The target was a bacterial [histone H3]-lysine(4) N-trimethyltransferase, or possibly one domain of it.

Target sequence: MVVYEVSLAPIYRPKIRRQRSTLHGWGVFALEDINKNKRIVTYDGEKITAKESADREDRYLRRGEIWCFRLNRRWVIDANVGGNVARFINHSCAPNCYSNIIDGTIWIIAGRSVKTSEELTYNYFTDGDKEIPCRCRPGCTNKL

Starting minibinder sequence: RKTAQVEDGDPDLKEIKKQFKAAYKENRKEYIKKKGGKPSKKELKEFTKNFIKAQKKKVELEYANLSPKQKKAIDKILAKTYQ

The predicted pose of the binder on its target:
């Protein structure tokens, strides 16, 4: 008796790359077309308490940086420690991606069809003091 | 700090169907090669059933926020694509 097992192709994630942003600083770009609602990449980093996060966020904010992403009331992911390329994905008030927490993991997900060479952006929906000017487009008056 | 906000909407089902057709063709080719001969109708049916199960799980892990309606639509694509 020979049992043939279907070879499950590996879970596929869209190819992306960090490169210089046309907006500012670094950004992350699609290297292929990405279908709507496809999971792109996790937002990785050190899992810390909300209290510890508050201390780190204060220091990051003084440098104009936002690395922390809320998981829930208790936990935060700090991408400055052990993070991946997702930490370079920029904010936009009119983004092409969104974020969702699925089974305790933060995902960046295509919010529409994203074309090859487009910069990935999502709305950060920050819940802090809103001190960093948004630069997602010329003349944006929002703050992060 | 950043917080999550989910957006709704359907994926492009035409692209998903195209991907399934390509994957089935390649996997069926490999199955026949490894078997070393022409499979029976029963063997091919069982292979196809297992492939559909595996591909459905793969789609659920590659996409987010699939509603019951969207999952049903994908099931119909799988049922129609593999005959």
């Amino acid at each position: 008796m020979v049992v043939y097992e279907v070879s499950l192709a590996p879970i596929y994630r869209p190819k992306i790359r960090r490169q210089r942003s046309t907006l500012h600083g670094w950004g992350v770009f699609a290297l292929e077309d990405i279908n709507k609602n496809k999971r792109i990449v996790t937002y990785d980093g050190e899992k810390i308490t909300a209290k510890e996060s508050a201390d780190r966020e204060d220091r990051y904010l003084r440098r104009g940086e936002i690395w922390c992403f809320r998981l829930n009331r208790r936990w935060v992911i700090d991408a400055n420690v052990g993070g991946n390329v997702a930490r370079f994905i920029n904010h936009s008030c009119a983004p092409n991606c969104y974020s969702n927490i699925i089974d305790g993991t933060i995902w960046i997900i295509a919010g529409r069809s994203v074309k090859t060479s487009e910069e990935l952006t999502y709305n950060y929906f920050t819940d802090g003091d809103k001190e960093i000017p948004c630069r997602c487009r010329p003349g944006c008056t929002n703050k992060l | 700090r950043k917080t999550a906000q989910v957006e709704d909407g359907d994926p492009d089902l035409k692209e998903i169907k195209k991907q399934f057709k390509a994957a089935y063709k390649e996997n069926r080719k490999e199955y026949i090669k490894k078997k070393g001969g022409k499979p029976s109708k029963k063997e091919l049916k069982e292979f196809t059933k297992n492939f559909i199960k595996a591909q459905k799980k793969k789609v659920e892990l590659e996409y987010a926020n699939l509603s019951p309606k969207q999952k049903k639509a994908i099931d119909k694509i799988l049922a129609k694509t593999y005959q």

Every structure and outcome here was computed by prediction, and none was measured in an experiment.

The first design was p.Pro11Val/p.Tyr63Phe. Binder Pro11 had grazed target Asn35, Lys36 and Asn37, while binder Tyr63 had hydrogen-bonded to target Asn35 and rested against Asn35, Asn37 and Lys38. Placed in the starting binder, the pair seemed unfavorable to predicted binding. No reliable pose emerged. Phenylalanine lacks tyrosine's hydroxyl, so a lost hydrogen bond was a plausible cause, though Val11 could have contributed.

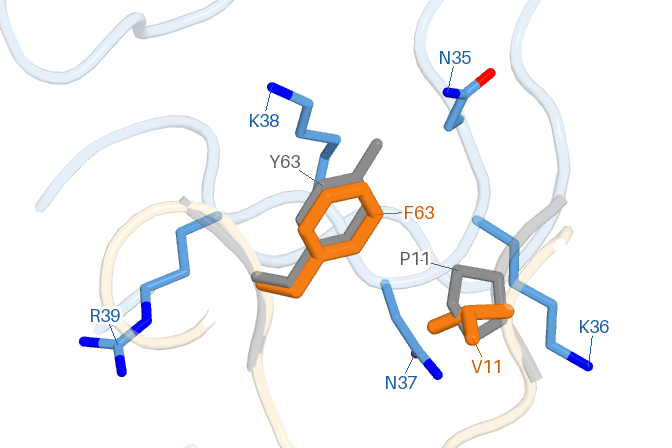
The p.Pro11Val/p.Tyr63Phe replacements near target Asn35 to Arg39, with old side chains gray, new ones orange and target residues blue. The close-ups each come from a single predicted structure, whose polar contacts are dashed; the text goes by what most predictions agree on, which may be fewer bonds.

Next came p.Glu7Val/p.Glu62Asp. Binder Glu7 had lain against target Tyr98. Binder Glu62, in the second helix, had leaned on target Tyr12 and hydrogen-bonded to the backbones of Tyr12 and Arg39. With these replacements, predicted affinity decreased, and the binder could not be placed with confidence. Aspartate keeps the charge but is a carbon shorter, so it may have fallen short of Tyr12.

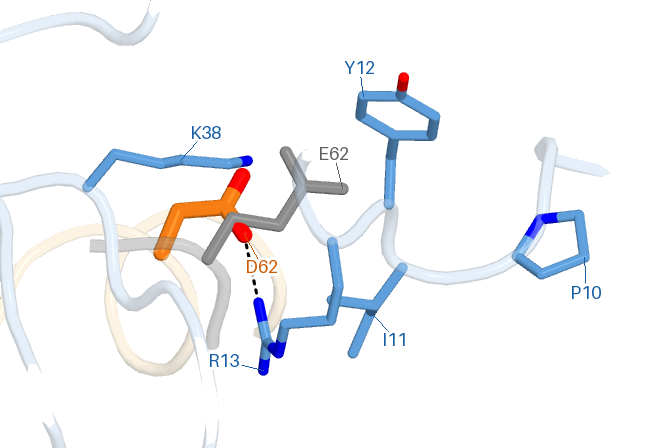
The p.Glu62Asp replacement beside target Ile11, Tyr12 and Lys38.

In p.Lys35Ala/p.Asn50Leu/p.Lys58Arg, binder Lys35 had lacked a steady partner, Asn50 had skimmed target Val6, and Lys58 had lain along target Leu8, Ala9 and Ile11. Within the binder, this change greatly increased predicted affinity, and it became the running best. Ala35 settled against target Val2 and Leu50 against Val6, while Arg58 made only light contact and binder Phe51 left Val6. Nonpolar side chains plausibly suited these exposed valines, but no single replacement could be credited.

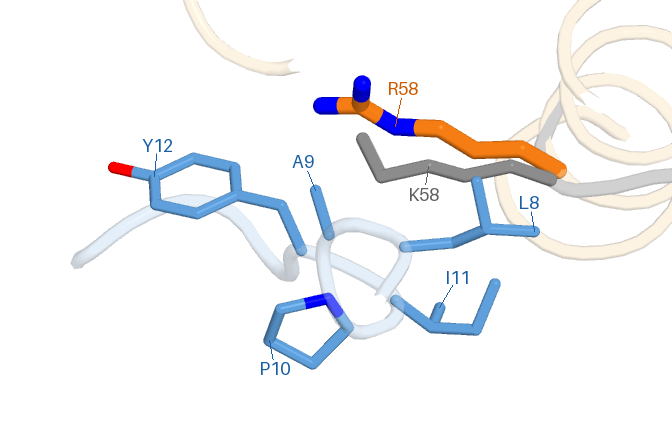
The p.Lys58Arg replacement along target Leu8 to Tyr12.

The next design was p.Arg1Tyr/p.Asn65Tyr. Binder Arg1 had formed salt bridges with target Glu57 and Asp127, and binder Asn65 had hydrogen-bonded to target Tyr98 and Asn100. The prediction flagged a possible affinity loss. Tyr1 kept much of the packing and hydrogen-bonded to target Ser53, while Tyr65 rested on target Ile102. The added aromatic surface apparently did not repay the missing polar contacts, which also included binder Glu62's salt bridge with target Lys38.

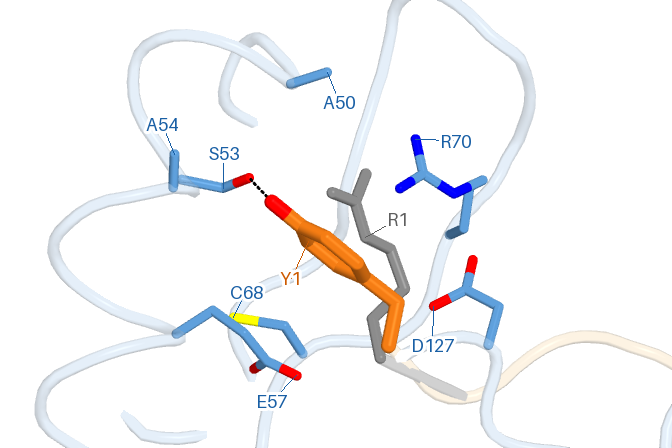
The p.Arg1Tyr replacement among target Ser53, Glu57, Arg70 and Asp127.

Then came p.Glu60Asp/p.Glu62Met/p.Tyr63Arg. All three original residues had held target Arg39 through their backbones, Glu62 had paired with target Lys38, and Tyr63 had bonded to target Asn35. This combination tended to worsen predicted binding severely, leaving no trustworthy pose. Removing an acid and adding arginine beside target Lys38 and Arg39 probably turned attraction into repulsion.

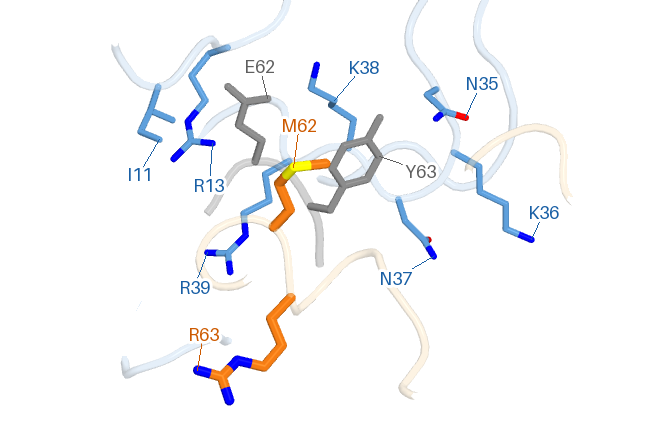
The p.Glu62Met/p.Tyr63Arg replacements, laid onto the earlier pose, near target Asn35, Lys38 and Arg39.

In p.Arg1Met/p.Tyr63Gly, the residues replaced were the arginine paired with target Glu57 and Asp127 and the tyrosine covering target Asn35, Asn37 and Lys38. Once these replacements were made, binding was expected to be much poorer. The pose was too uncertain to read. Methionine cannot form salt bridges, and glycine offers neither ring nor hydroxyl, so the binder may have lost its grip at both sites.

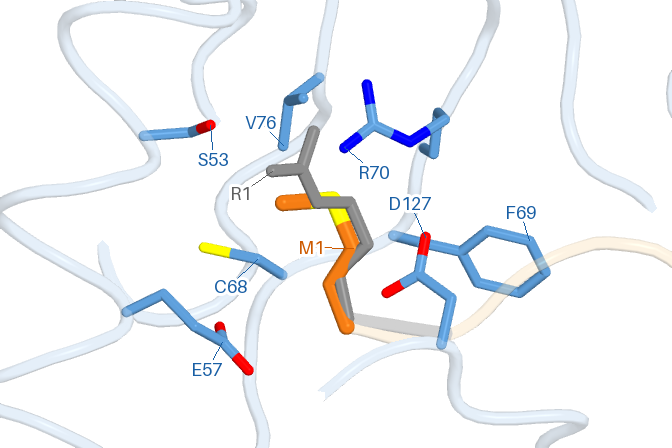
The p.Arg1Met replacement near target Glu57, Arg70 and Asp127.

The following design was p.Gly9Trp/p.Asn27Leu. Binder Gly9 had made a backbone hydrogen bond to target Asn37, while Asn27, in the first helix, had no lasting contact. In the running best, the pair seemed strongly unfavorable to modelled binding, and no dependable pose was found. Glycine permits close approaches and unusual backbone angles, which a bulky tryptophan may have prevented.

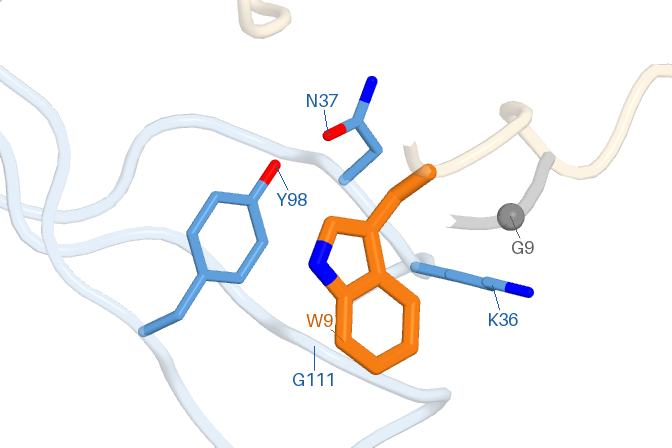
The p.Gly9Trp replacement near target Lys36, Asn37 and Tyr98.

Next was p.Ala4Leu/p.Glu43Asp/p.Glu62Asn. Binder Ala4 had sat against target Asn100 and Ile101, Glu43 against target Met1, and Glu62 against target Ile11, Tyr12 and Lys38. With this set, predicted affinity fell sharply, and the binder's position became uncertain. Asparagine lacks both the reach and the charge of glutamate, a likely cost beside Lys38, although crowding by Leu4 was also possible.

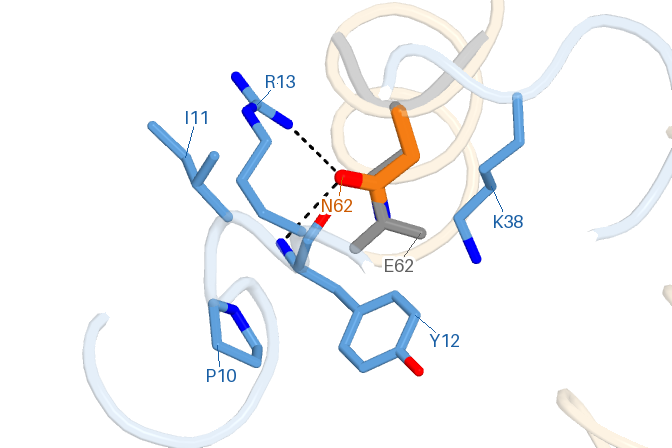
The p.Glu62Asn replacement beside target Ile11, Tyr12 and Lys38.

In p.Lys2Arg/p.Arg58Gln, binder Lys2 had lain among target Tyr43, Ile66, Phe69 and Tyr124, hydrogen-bonding to Tyr43 and Tyr122. Binder Arg58 had only brushed target Ala9 to Tyr12. The change greatly decreased the binder's predicted affinity. Yet Arg2 added hydrogen bonds to target Tyr124 and the Ile66 backbone, and Gln58 bonded to the backbone of target Pro10. Losses elsewhere may have mattered more: binder Leu61 released target Arg39, binder Glu62 stopped leaning on Tyr12, and binder Thr3 lost its backbone pairing with Phe125.

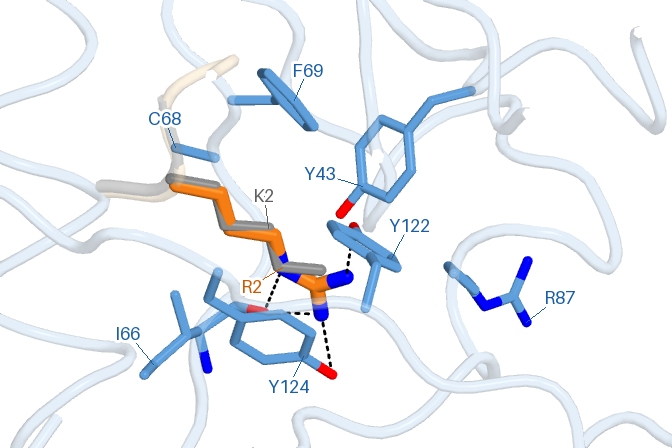
The p.Lys2Arg replacement among target Tyr43, Phe69, Tyr122 and Tyr124.

The design p.Lys2Glu/p.Leu50Gln changed the same pocket-filling lysine, together with the leucine resting on target Val6. Here the prediction pointed to a possible loss of affinity. Glu2 kept only backbone bonds, to target Ser99 and Tyr124, and binder Arg1 moved from target Glu57 toward Tyr43. Gln50 barely reached target Tyr4 and Val6. An acid probably suited the aromatic pocket poorly, and the looser contact at position 50 may have added to the cost.

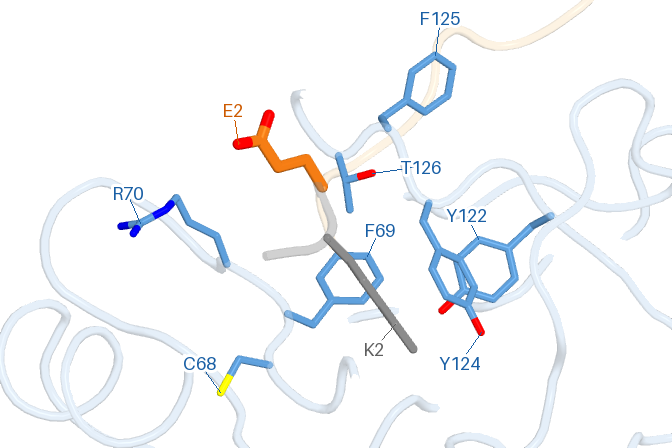
The p.Lys2Glu replacement near target Phe69, Tyr122 and Tyr124.

Then came p.Lys2Pro/p.Glu15Pro, replacing that lysine again along with binder Glu15, which had touched target Asn35 from the first helix. This pair tended to improve predicted binding and became the running best. Pro2 had no steady partner, Pro15 only grazed Asn35, and binder Arg1 lost its salt bridge with target Glu57. The contacts did not explain the gain. Proline may have usefully stiffened the backbone, and filling the aromatic pocket was evidently dispensable.

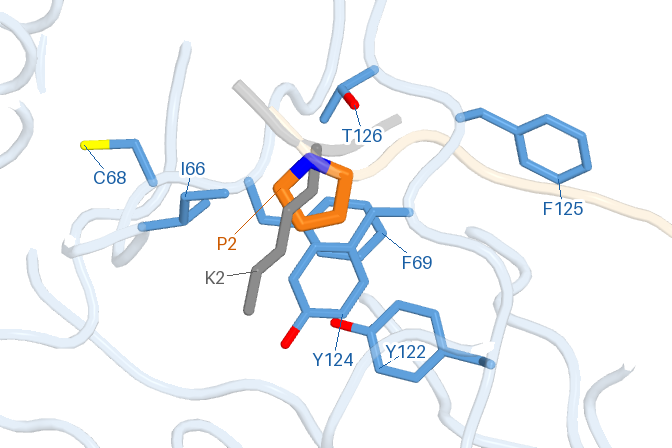
The p.Lys2Pro replacement near target Phe69, Tyr124 and Phe125.

In p.Pro2Glu/p.Phe47Leu, binder Pro2 had been largely free of the target, while Phe47, in the second helix, had pressed on target Tyr4. With these replacements made, binding was predicted to be far poorer, and no credible pose remained. Leucine may have covered the tyrosine less well than an aromatic ring, but Glu2 had also appeared in an earlier losing design.

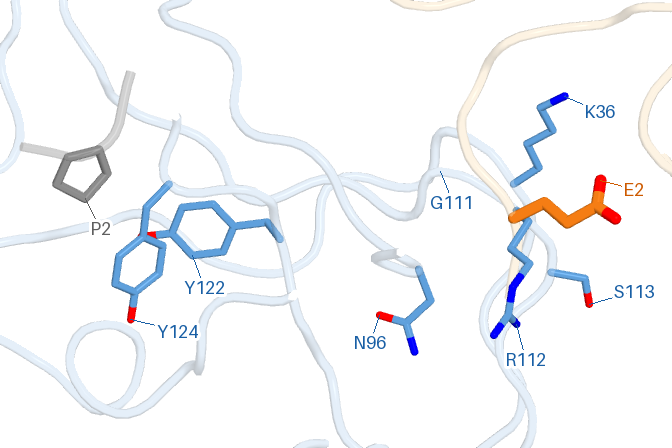
The p.Pro2Glu replacement, laid onto the earlier pose, with target Arg112, Tyr122 and Tyr124.

The next design was p.Leu61Glu/p.Glu62Gln. Binder Leu61 had rested on target Ile11, its backbone bonding to Arg13 and Arg39, and Glu62 had held its salt bridge with target Lys38. The pair seemed highly unfavorable to computed binding. Glu61 lost those contacts and merely skimmed Arg39. Gln62 kept its packing and backbone bonds but offered Lys38 only a neutral hydrogen bond. Moving the acid over by one residue probably spoiled both a hydrophobic contact and a charge pair.

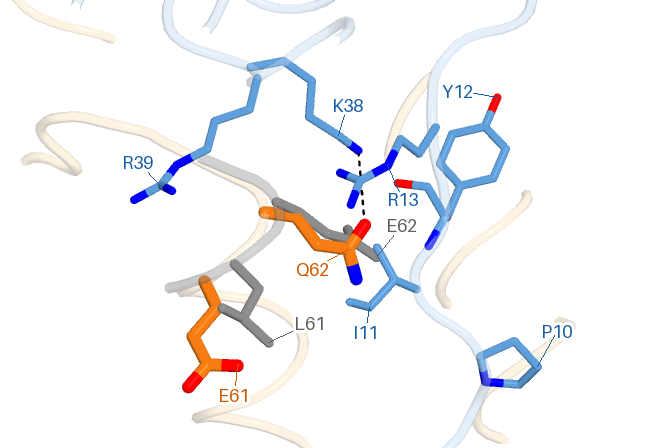
The p.Leu61Glu/p.Glu62Gln replacements near target Ile11, Tyr12, Lys38 and Arg39.

In p.Pro11Val/p.Asn27Asp, binder Pro11 had lightly touched target Asn35 to Asn37, and Asn27 had by then come just within reach of target Tyr4. Predicted affinity increased, making this the running best. Val11 lay against target Lys36 and Asp27 hydrogen-bonded to Tyr4, though binder Asp8 lost its backbone bond to Lys36. A carboxylate is a good acceptor for a tyrosine hydroxyl, and valine can cover lysine's carbon chain, so either could have helped. Val11's presence here also cast suspicion on Phe63 in the first design, although the surrounding sequence differed.

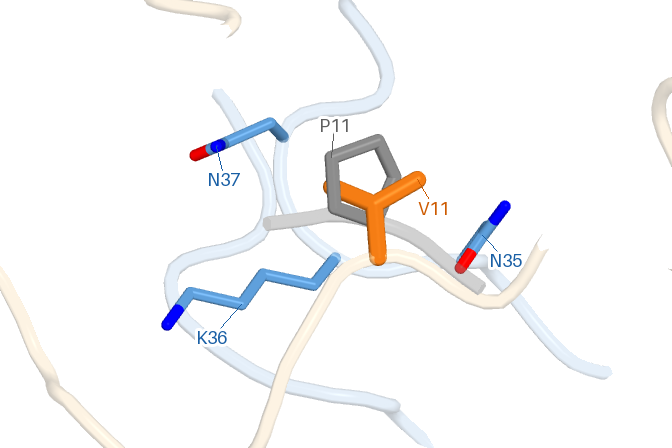
The p.Pro11Val replacement beside target Asn35, Lys36 and Asn37.

Next came p.Arg1Gln/p.Gly9Phe/p.Leu61Lys. Binder Arg1 had lain against target Arg70, Gly9 had made a backbone bond to target Lys36, and Leu61 had covered target Ile11. The change decreased the binder's predicted affinity. Gln1 and Phe9 made no steady contact, whereas Lys61 preserved the packing and backbone bonds of leucine, presumably helped by its long carbon chain. The cost therefore more likely arose at position 1 or 9.

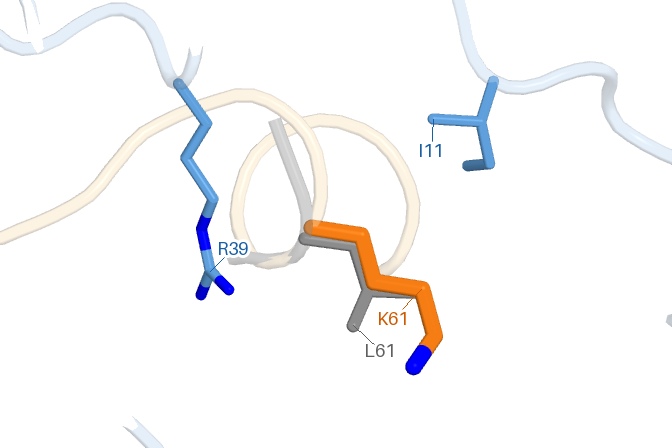
The p.Leu61Lys replacement beside target Ile11 and Arg39.

In p.Gln5His/p.Val6Ala/p.Leu50Val, binder Gln5 had grazed target Tyr98, binder Val6 had sat against target Asn96, Gly111 and Arg112, and Leu50 had spanned target Tyr4 and Val6. The prediction suggested little effect on affinity, so the running best stayed. His5 found no steady partner, Ala6 brushed target Pro95 and Arg112, and Val50 kept only target Val6. The contacts given up were probably peripheral.

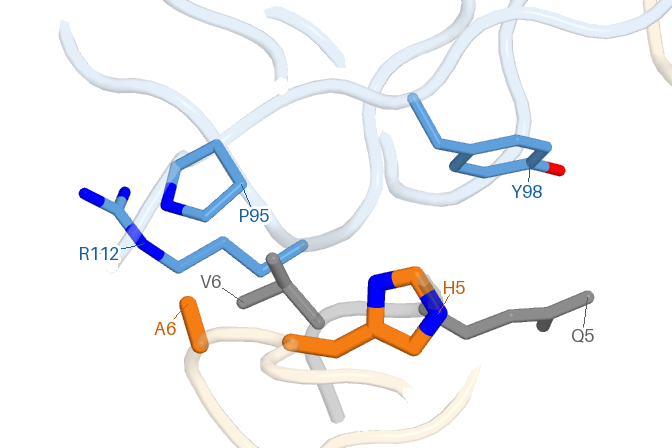
The p.Gln5His/p.Val6Ala replacements near target Pro95, Tyr98 and Arg112, with the old binder laid onto the new pose.

The design p.Pro2Arg/p.Leu50Glu/p.Tyr63Asn followed. Binder Pro2 had just touched target Phe125, Leu50 had covered target Tyr4 and Val6, and Tyr63 had held target Asn35, Asn37 and Lys38. This set tended to worsen predicted binding greatly. The pose shifted, with Arg2 entering the aromatic pocket and binder Arg1 regaining target Glu57. Glu50 kept only target Val6, Asn63 kept only its backbone bond to target Arg39, and binder Asp12 and Leu61 lost their bonds to target Asn35 and Arg39, respectively. Filling the pocket apparently could not offset a weaker hold on that loop.

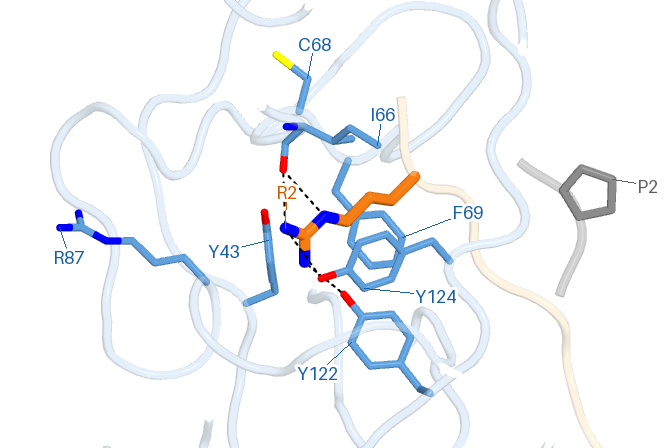
The p.Pro2Arg replacement among target Tyr43, Phe69, Tyr122 and Tyr124, with the old binder laid onto the new pose.

In p.Gln5Lys/p.Leu50Asn, the original residues were again the glutamine near target Tyr98 and the leucine across target Tyr4 and Val6. With both replaced, binding was predicted to be comparable, and the running best stood. Lys5 leaned on Tyr98, and Asn50 kept Val6 but lost Tyr4. Unless Lys5 compensated, leucine was not essential here, a caution against crediting it with the earlier large gain.

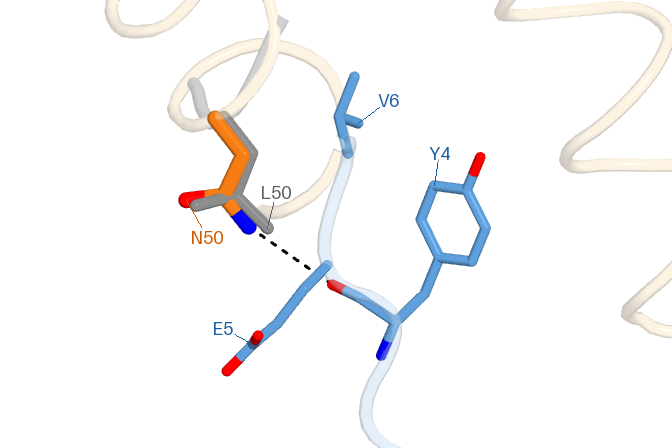
The p.Leu50Asn replacement beside target Tyr4, Glu5 and Val6.

The best design overall carried p.Lys2Pro/p.Pro11Val/p.Glu15Pro/p.Asn27Asp/p.Lys35Ala/p.Asn50Leu/p.Lys58Arg. It was predicted to bind far better than the starting binder, with a confidently modelled interface.

Final sequence: RPTAQVEDGDVDLKPIKKQFKAAYKEDRKEYIKKAGGKPSKKELKEFTKLFIKAQKKRVELEYANLSPKQKKAIDKILAKTYQ

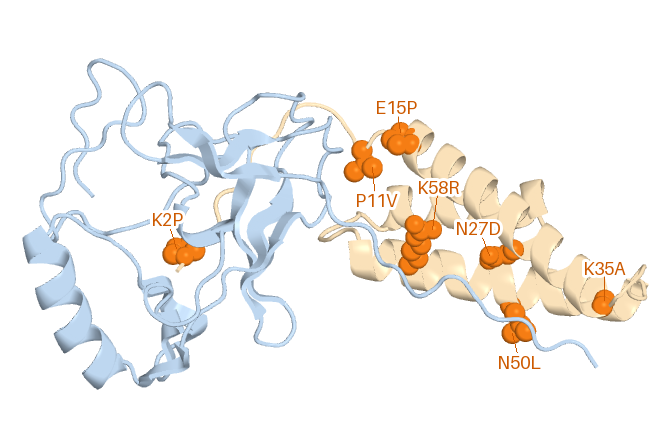
The whole final complex, with the target pale blue, the binder pale orange and side chains that differ from the start shown as orange spheres.

The predictions favored, above all, a binder that held the target's Asn35 to Arg39 loop and neighboring Ile11 to Arg13 through binder positions 60 to 65. That meant a long carbon chain at 61 for target Ile11, glutamate at 62 to reach Tyr12 and pair with Lys38, and tyrosine at 63 to cover the loop and bond to Asn35. Binder Ala64 paired its backbone with target Asn37, and binder Asn65 bonded to target Tyr98. Every design that altered position 62 or 63 fared worse, though always with other replacements present.

Around this core, the predictions favored glycine at binder position 9 and valine at 11 beside target Lys36, and aromatic rings at 31 and 47 with aspartate at 27 around target Tyr4. Positions 5, 6 and 50 tolerated some variation. The changes to avoid were bulk at 9, an acid at 61, a shorter or uncharged residue at 62, and loss of the tyrosine at 63. Arginine and glutamate at position 2 appeared only in losing designs, while the best carried proline there and left the target's aromatic pocket unfilled.